The starting design is a 63-residue minibinder against an RbsD/FucU domain-containing protein from Salinibacterium. Every structure here is computed, and every verdict on binding comes from a prediction, not a measurement.

Target sequence: MISAPIIHPPILSALAAAGHKSTIMIADAHFAAATTAGRRATVAYLNFTEGTPLTSDVLATLMQMVPFERYTSMVTPDGFHSPVSAEVEALLGSDVPHDLLEREEFYDLIRGDDLILCIVTGDTRRFANVLVTVGVNTRSTVS

Starting design: NIYEYFTERQQRNLLRGLRKLIEEYRSKGPKSEEDKQTLERLEQMFEEAVEAFGEDMLEEVLQ

The binder's opening loop lies along a target helix, with its Phe6 against the target's Ala60, Met63, Gln64 and Leu91. Binder helix 1 runs across target Ala86, Ala90 and Leu91, while helix 2 brings Arg41 to the target's acidic Asp57 and Glu87. Each mutant is compared with the baseline, the best design so far.

## Positions 2 and 14

How should isoleucine 2 to phenylalanine, with leucine 14 to arginine, bind relative to the baseline?

Result: Far worse, by prediction. The mutant has no reliable placement on the target. In the baseline, binder Ile2 rests on target Asp57 and Leu14 on target Ala90 and Leu91. A charge probably suits that nonpolar patch poorly, though either mutation could be responsible.

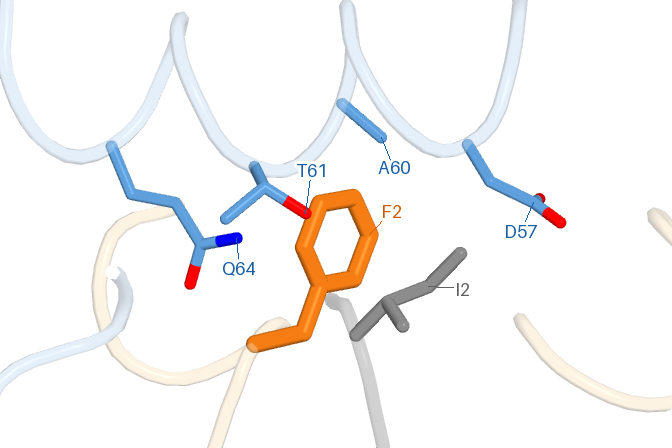
Isoleucine 2 to phenylalanine, overlaid on the earlier pose near target Asp57, Ala60, Thr61 and Gln64, with the old side chain gray, the new orange and target residues blue. Here and below, any dashes link polar atoms that lie close in one sampled model; the discussion ignores those that don't recur across predictions.

## Positions 6 and 18

Does phenylalanine 6 to valine, with leucine 18 to tyrosine, raise, lower or preserve binding?

Result: It lowers predicted binding. Valine only grazes target Leu91, where the ring covered four residues. Binder Tyr18 trades target Ala90 for a hydrogen bond to Glu87, and the binder shifts. The new contacts apparently cannot repay the lost packing.

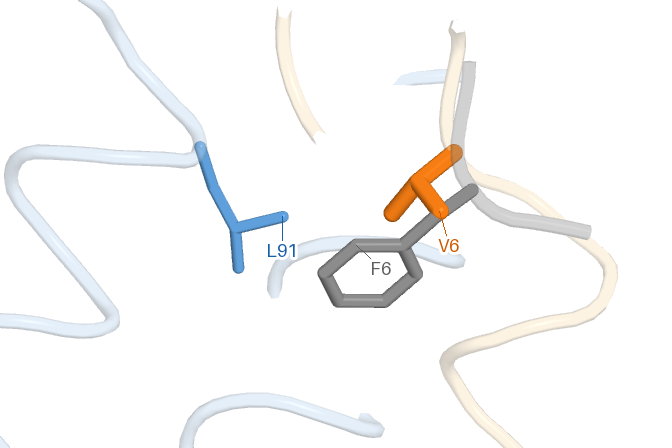
Phenylalanine 6 to valine beside target Leu91, with the old binder overlaid on the new pose.

## Position 5

What is tyrosine 5 to asparagine likely to do to binding?

Result: Likely enhance it. Tyrosine lay against target Pro5 and Gln64. Asparagine gives up the proline but hydrogen-bonds to Gln64, suggesting that a polar partner serves better here than bulk. This mutant becomes the baseline.

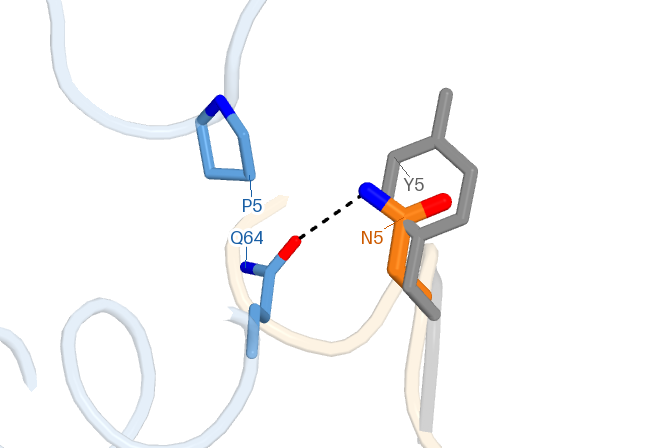
Tyrosine 5 to asparagine, with target Pro5 and Gln64.

## Positions 14 and 20

Do leucine 14 to histidine and lysine 20 to alanine make the binder less effective?

Result: Yes, far less effective in the prediction. Histidine keeps target Ala90 and Leu91 and bonds to the Ala90 backbone, but binder Tyr3, Leu42 and Met45 each lose a contact. Position 20 has no lasting contact either way, so suspicion falls on the polar ring.

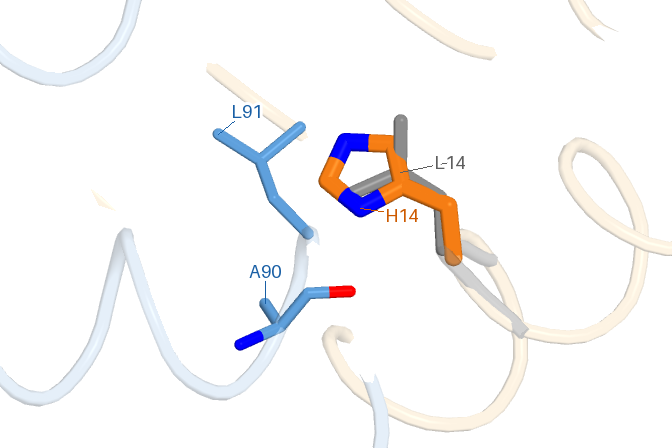
Leucine 14 to histidine, with target Ala90 and Leu91.

## Positions 9 and 18

What is the expected effect of arginine 9 to lysine with leucine 18 to alanine?

Result: Positive. Lysine preserves the salt bridge to target Asp95, while alanine nearly withdraws from target Ala90. A smaller side chain may let the helix settle, but the contacts show no clear cause. Both mutations are carried forward.

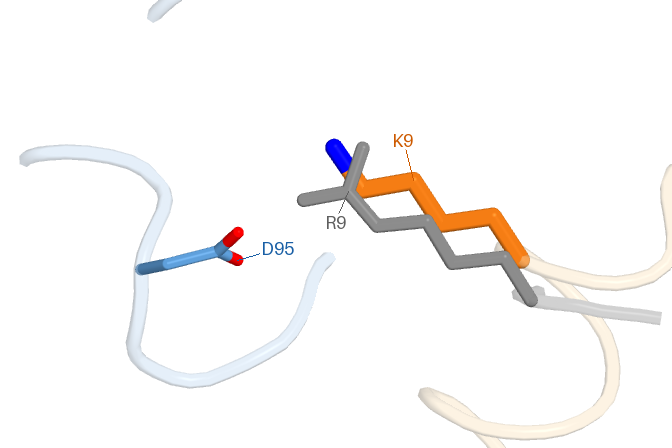
Arginine 9 to lysine, with target Asp95.

## Positions 10 and 34

Where do glutamine 10 to asparagine and glutamate 34 to alanine leave binding?

Result: Likely comparable to the baseline, which stays. The shorter amide loses a hydrogen bond to the backbone of target Met63 but still touches that residue, and binder Asn13 gains a bond to the backbone of target Leu92. Binder Glu34 only brushed target Phe80, so it seems to have had little to lose.

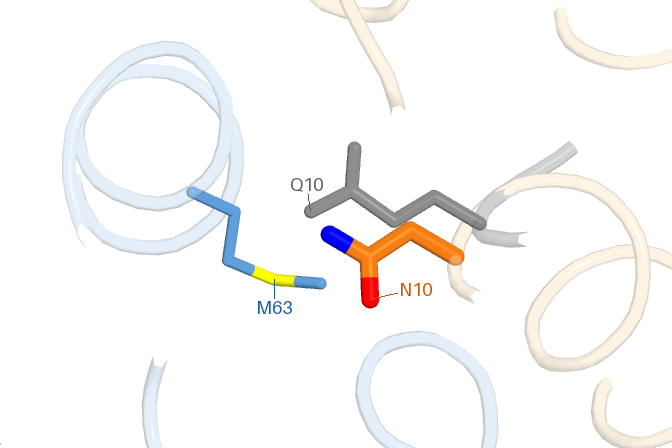
Glutamine 10 to asparagine, with target Met63.

## Positions 3 and 14

Is binding raised, lowered or preserved by tyrosine 3 to histidine with leucine 14 to isoleucine?

Result: Lowered, in the model. Tyrosine now spans target Ala60 and Leu91, whereas histidine just reaches Gln64. Isoleucine keeps target Leu91 but misses Ala90, and binder Ile2 loses its hold too. Both mutations thin the nonpolar packing, so either may matter.

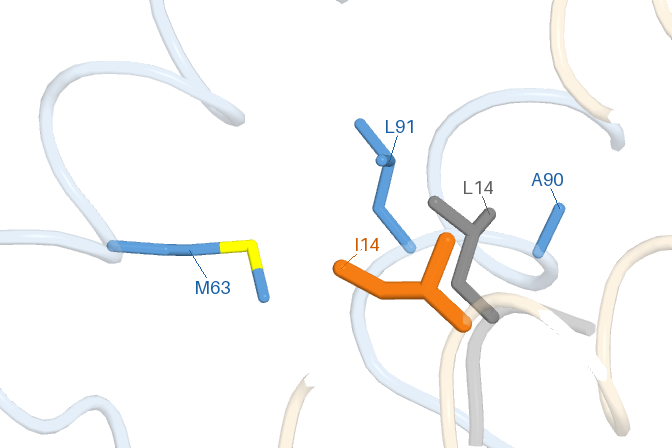
Leucine 14 to isoleucine, with target Met63, Ala90 and Leu91.

## Positions 3 and 34

What will tyrosine 3 to glutamine and glutamate 34 to alanine probably do to binding?

Result: Likely diminish it. Glutamine abandons target Ala60 and Leu91 for a glancing touch on Gln64, and position 34 leaves target Phe80. Since binder Ala34 was tolerated in an earlier pair, the missing aromatic ring is the likelier cause.

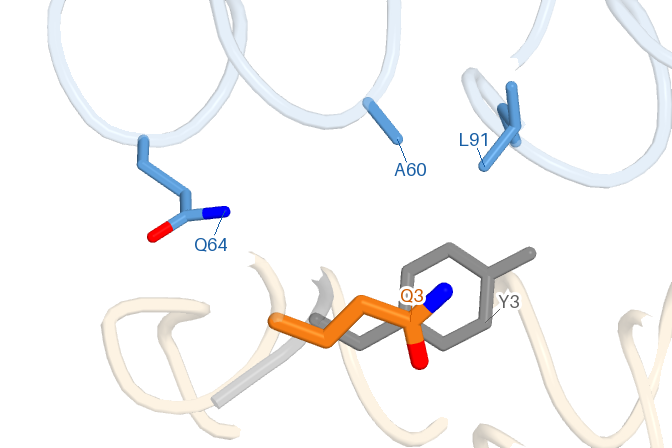
Tyrosine 3 to glutamine, with target Ala60, Gln64 and Leu91.

## Positions 3 and 10

Does tyrosine 3 to methionine, with glutamine 10 to alanine, render the binder less effective?

Result: Yes, it is predicted to be much less effective. Methionine only skims target Gln64 and Leu91, and alanine loses target Met63. The binder's Lys9 salt bridge also goes. A flexible hydrophobic chain seems a poor substitute for the ring, though the lost amide may share the blame.

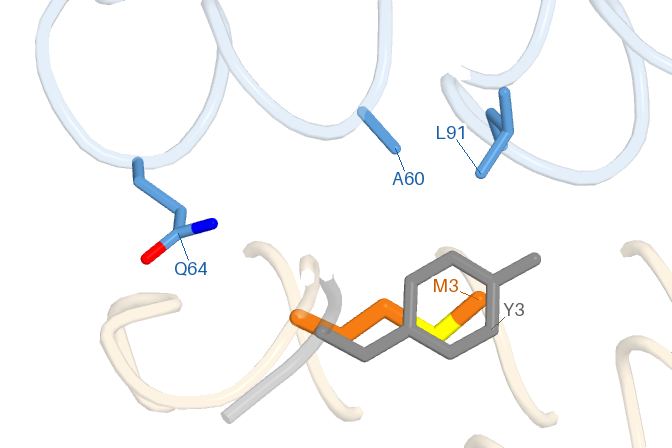
Tyrosine 3 to methionine, with target Ala60, Gln64 and Leu91.

## Positions 2 and 18

What is the effect, in brief, of isoleucine 2 to histidine with alanine 18 to tyrosine?

Result: Strongly negative, as computed. Histidine adds hydrogen bonds to target Thr61 and the Asp57 backbone, and tyrosine rests on target Ala90. Yet binder Gln10 loses its backbone bond and Leu14 slips off target Ala90. Bulk at 18 may displace helix 1, and new hydrogen bonds evidently guarantee nothing.

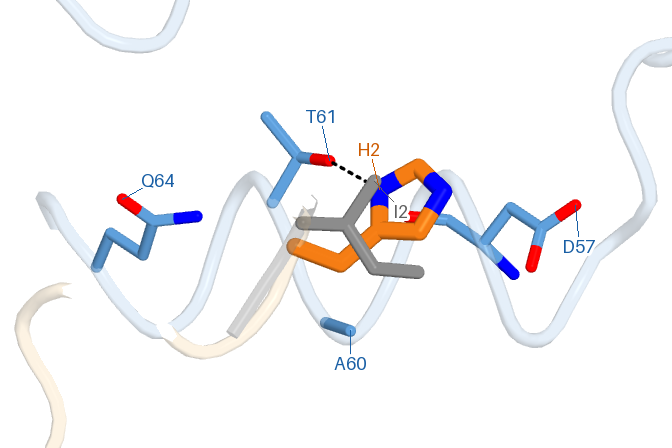
Isoleucine 2 to histidine, with target Asp57, Ala60, Thr61 and Gln64.

## Positions 1 and 38

How do asparagine 1 to serine and threonine 38 to alanine compare with the baseline?

Result: Binding is likely improved. Serine makes a faint new contact with target Gln64. Alanine keeps threonine's contact with target Pro83, which binder Glu34 now reaches as well, perhaps because helix 2 can sit closer. The pair joins the baseline.

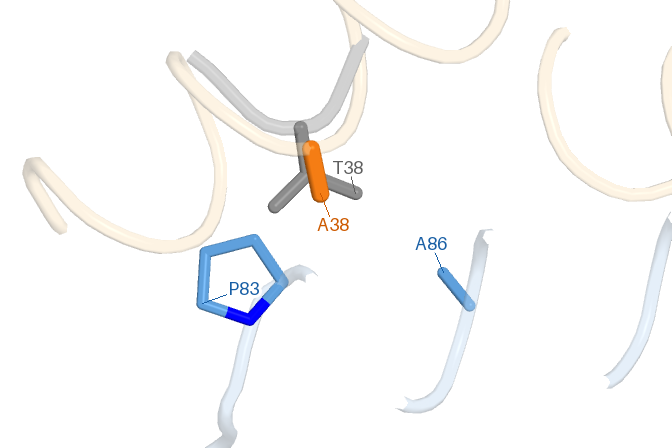
Threonine 38 to alanine, with target Pro83 and Ala86.

## Positions 4 and 6

Does glutamate 4 to arginine, with phenylalanine 6 to methionine, raise, lower or preserve binding?

Result: It preserves predicted binding, and the baseline stands. Arginine bonds to the backbone of target Ala4, where glutamate had no partner. Methionine covers target Ala60, Met63 and Gln64 but not Leu91, and the binder's Lys9 salt bridge breaks. Gains and losses may simply cancel.

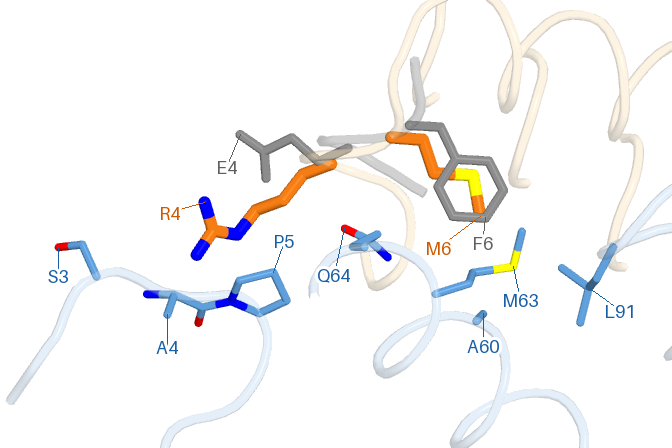
Phenylalanine 6 to methionine and glutamate 4 to arginine, with target Ala4, Ala60, Met63, Gln64 and Leu91.

## Positions 38 and 42

What are alanine 38 to glutamate and leucine 42 to phenylalanine likely to do?

Result: Likely weaken binding. Glutamate still touches target Pro83, while position 42 moves from target Ala86 to Glu87. Binder Glu34 and Leu21 each lose a contact. Two larger side chains may crowd this face, and the added acid may be unwelcome near target Glu87.

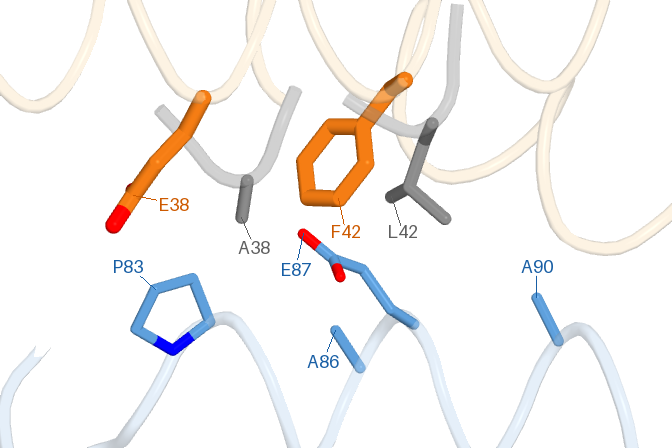
Leucine 42 to phenylalanine and alanine 38 to glutamate, with target Pro83, Ala86, Glu87 and Ala90.

## Positions 6 and 14

Is the binder less effective with phenylalanine 6 to asparagine and leucine 14 to valine?

Result: Yes, and the predicted loss is large. Asparagine holds none of the ring's contacts, valine falls short of target Ala90, and binder Tyr3 leaves target Ala60. Together the mutations appear to hollow out the nonpolar center of the interface.

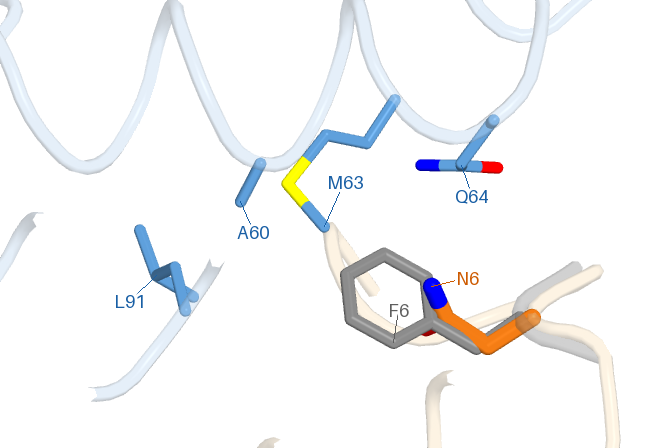
Phenylalanine 6 to asparagine, with target Ala60, Met63, Gln64 and Leu91.

## Positions 13 and 34

Briefly, what is the effect of asparagine 13 to tyrosine with glutamate 34 to threonine?

Result: Sharply negative, by prediction. No dependable pose emerges. In the baseline, binder Asn13 lies against target Gly93, and Glu34 against target Phe80 and Pro83. A large ring may not fit beside the glycine's loop, but without a pose the cause is uncertain.

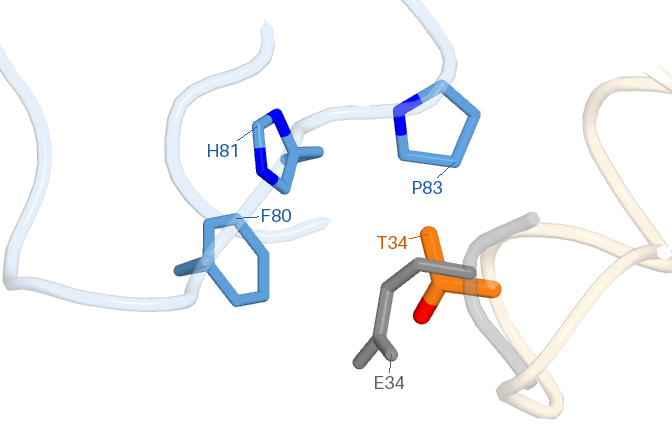
Glutamate 34 to threonine, overlaid on the earlier pose near target Phe80, His81 and Pro83.

## Positions 4 and 17

How should glutamate 4 to alanine, with glycine 17 to lysine, fare against the baseline?

Result: Binding is likely improved. Glycine scarcely met target Ala90, whereas lysine lies along Glu89, Ala90 and Gly93 and forms a salt bridge with Glu89. Binder Asn13 gains a hydrogen bond to target Asp95, although Arg41 loses its bridge to target Asp57. Alanine only brushes target Gln64, so lysine is the more plausible contributor. Both are kept.

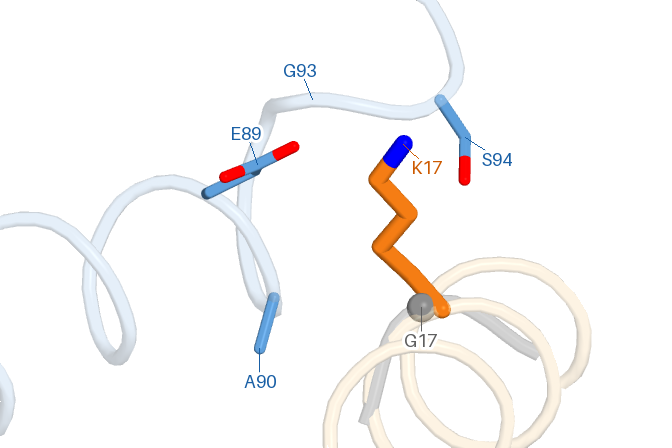
Glycine 17 to lysine, with target Glu89, Ala90, Gly93 and Ser94.

## Positions 13 and 34 again

Is binding raised, lowered or preserved by asparagine 13 to tyrosine with glutamate 34 to aspartate?

Result: Greatly lowered, in the model. Tyrosine exchanges the hydrogen bond to target Asp95 for one to the Ser94 backbone, and touches Gly93, which binder Lys17 loses. Aspartate reaches neither target Phe80 nor Pro83. Both mutants carrying Tyr13 fare badly, but both also shorten residue 34, so the causes remain entangled.

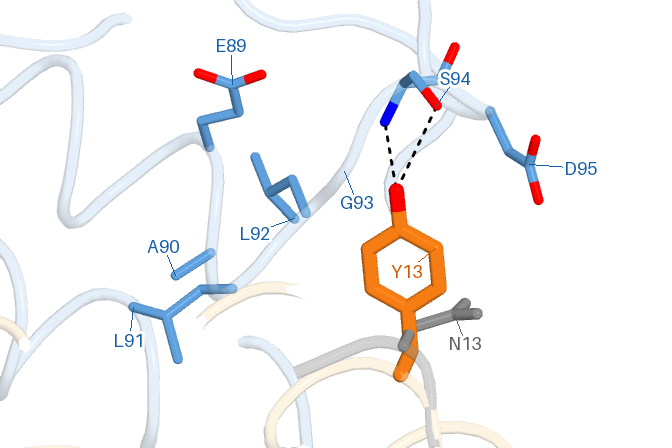
Asparagine 13 to tyrosine, with target Glu89 through Asp95.

## What this target wants

The best design carries Ser1, Ala4, Asn5, Lys9, Lys17, Ala18 and Ala38. It is predicted to bind far better than the start, with a confidently modelled interface.

Final design: SIYANFTEKQQRNLLRKARKLIEEYRSKGPKSEEDKQALERLEQMFEEAVEAFGEDMLEEVLQ

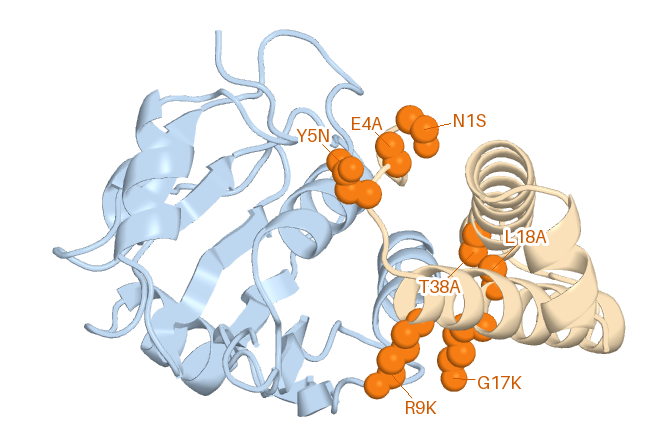
The final complex, with the target pale blue, the binder pale orange and the side chains that differ from the start as orange spheres.

The predictions favor a nonpolar center over the target's Ala60, Met63, Ala90 and Leu91, supplied by binder Tyr3, Leu14 and a large hydrophobic residue at 6, with Ile2 alongside. Around it they favor matched polar partners: binder Asn5 for target Gln64, Lys9 and Asn13 for target Asp95, Lys17 for target Glu89, and Arg41, never varied, for target Glu87. Binder position 10 does well with an amide, and 18 and 38 with alanine.

They disfavor small or polar replacements in the center, and bulkier residues at binder positions 2, 13, 18, 38 and 42. Most of this evidence comes from paired mutations, so only the predicted benefit of Asn5 is established on its own.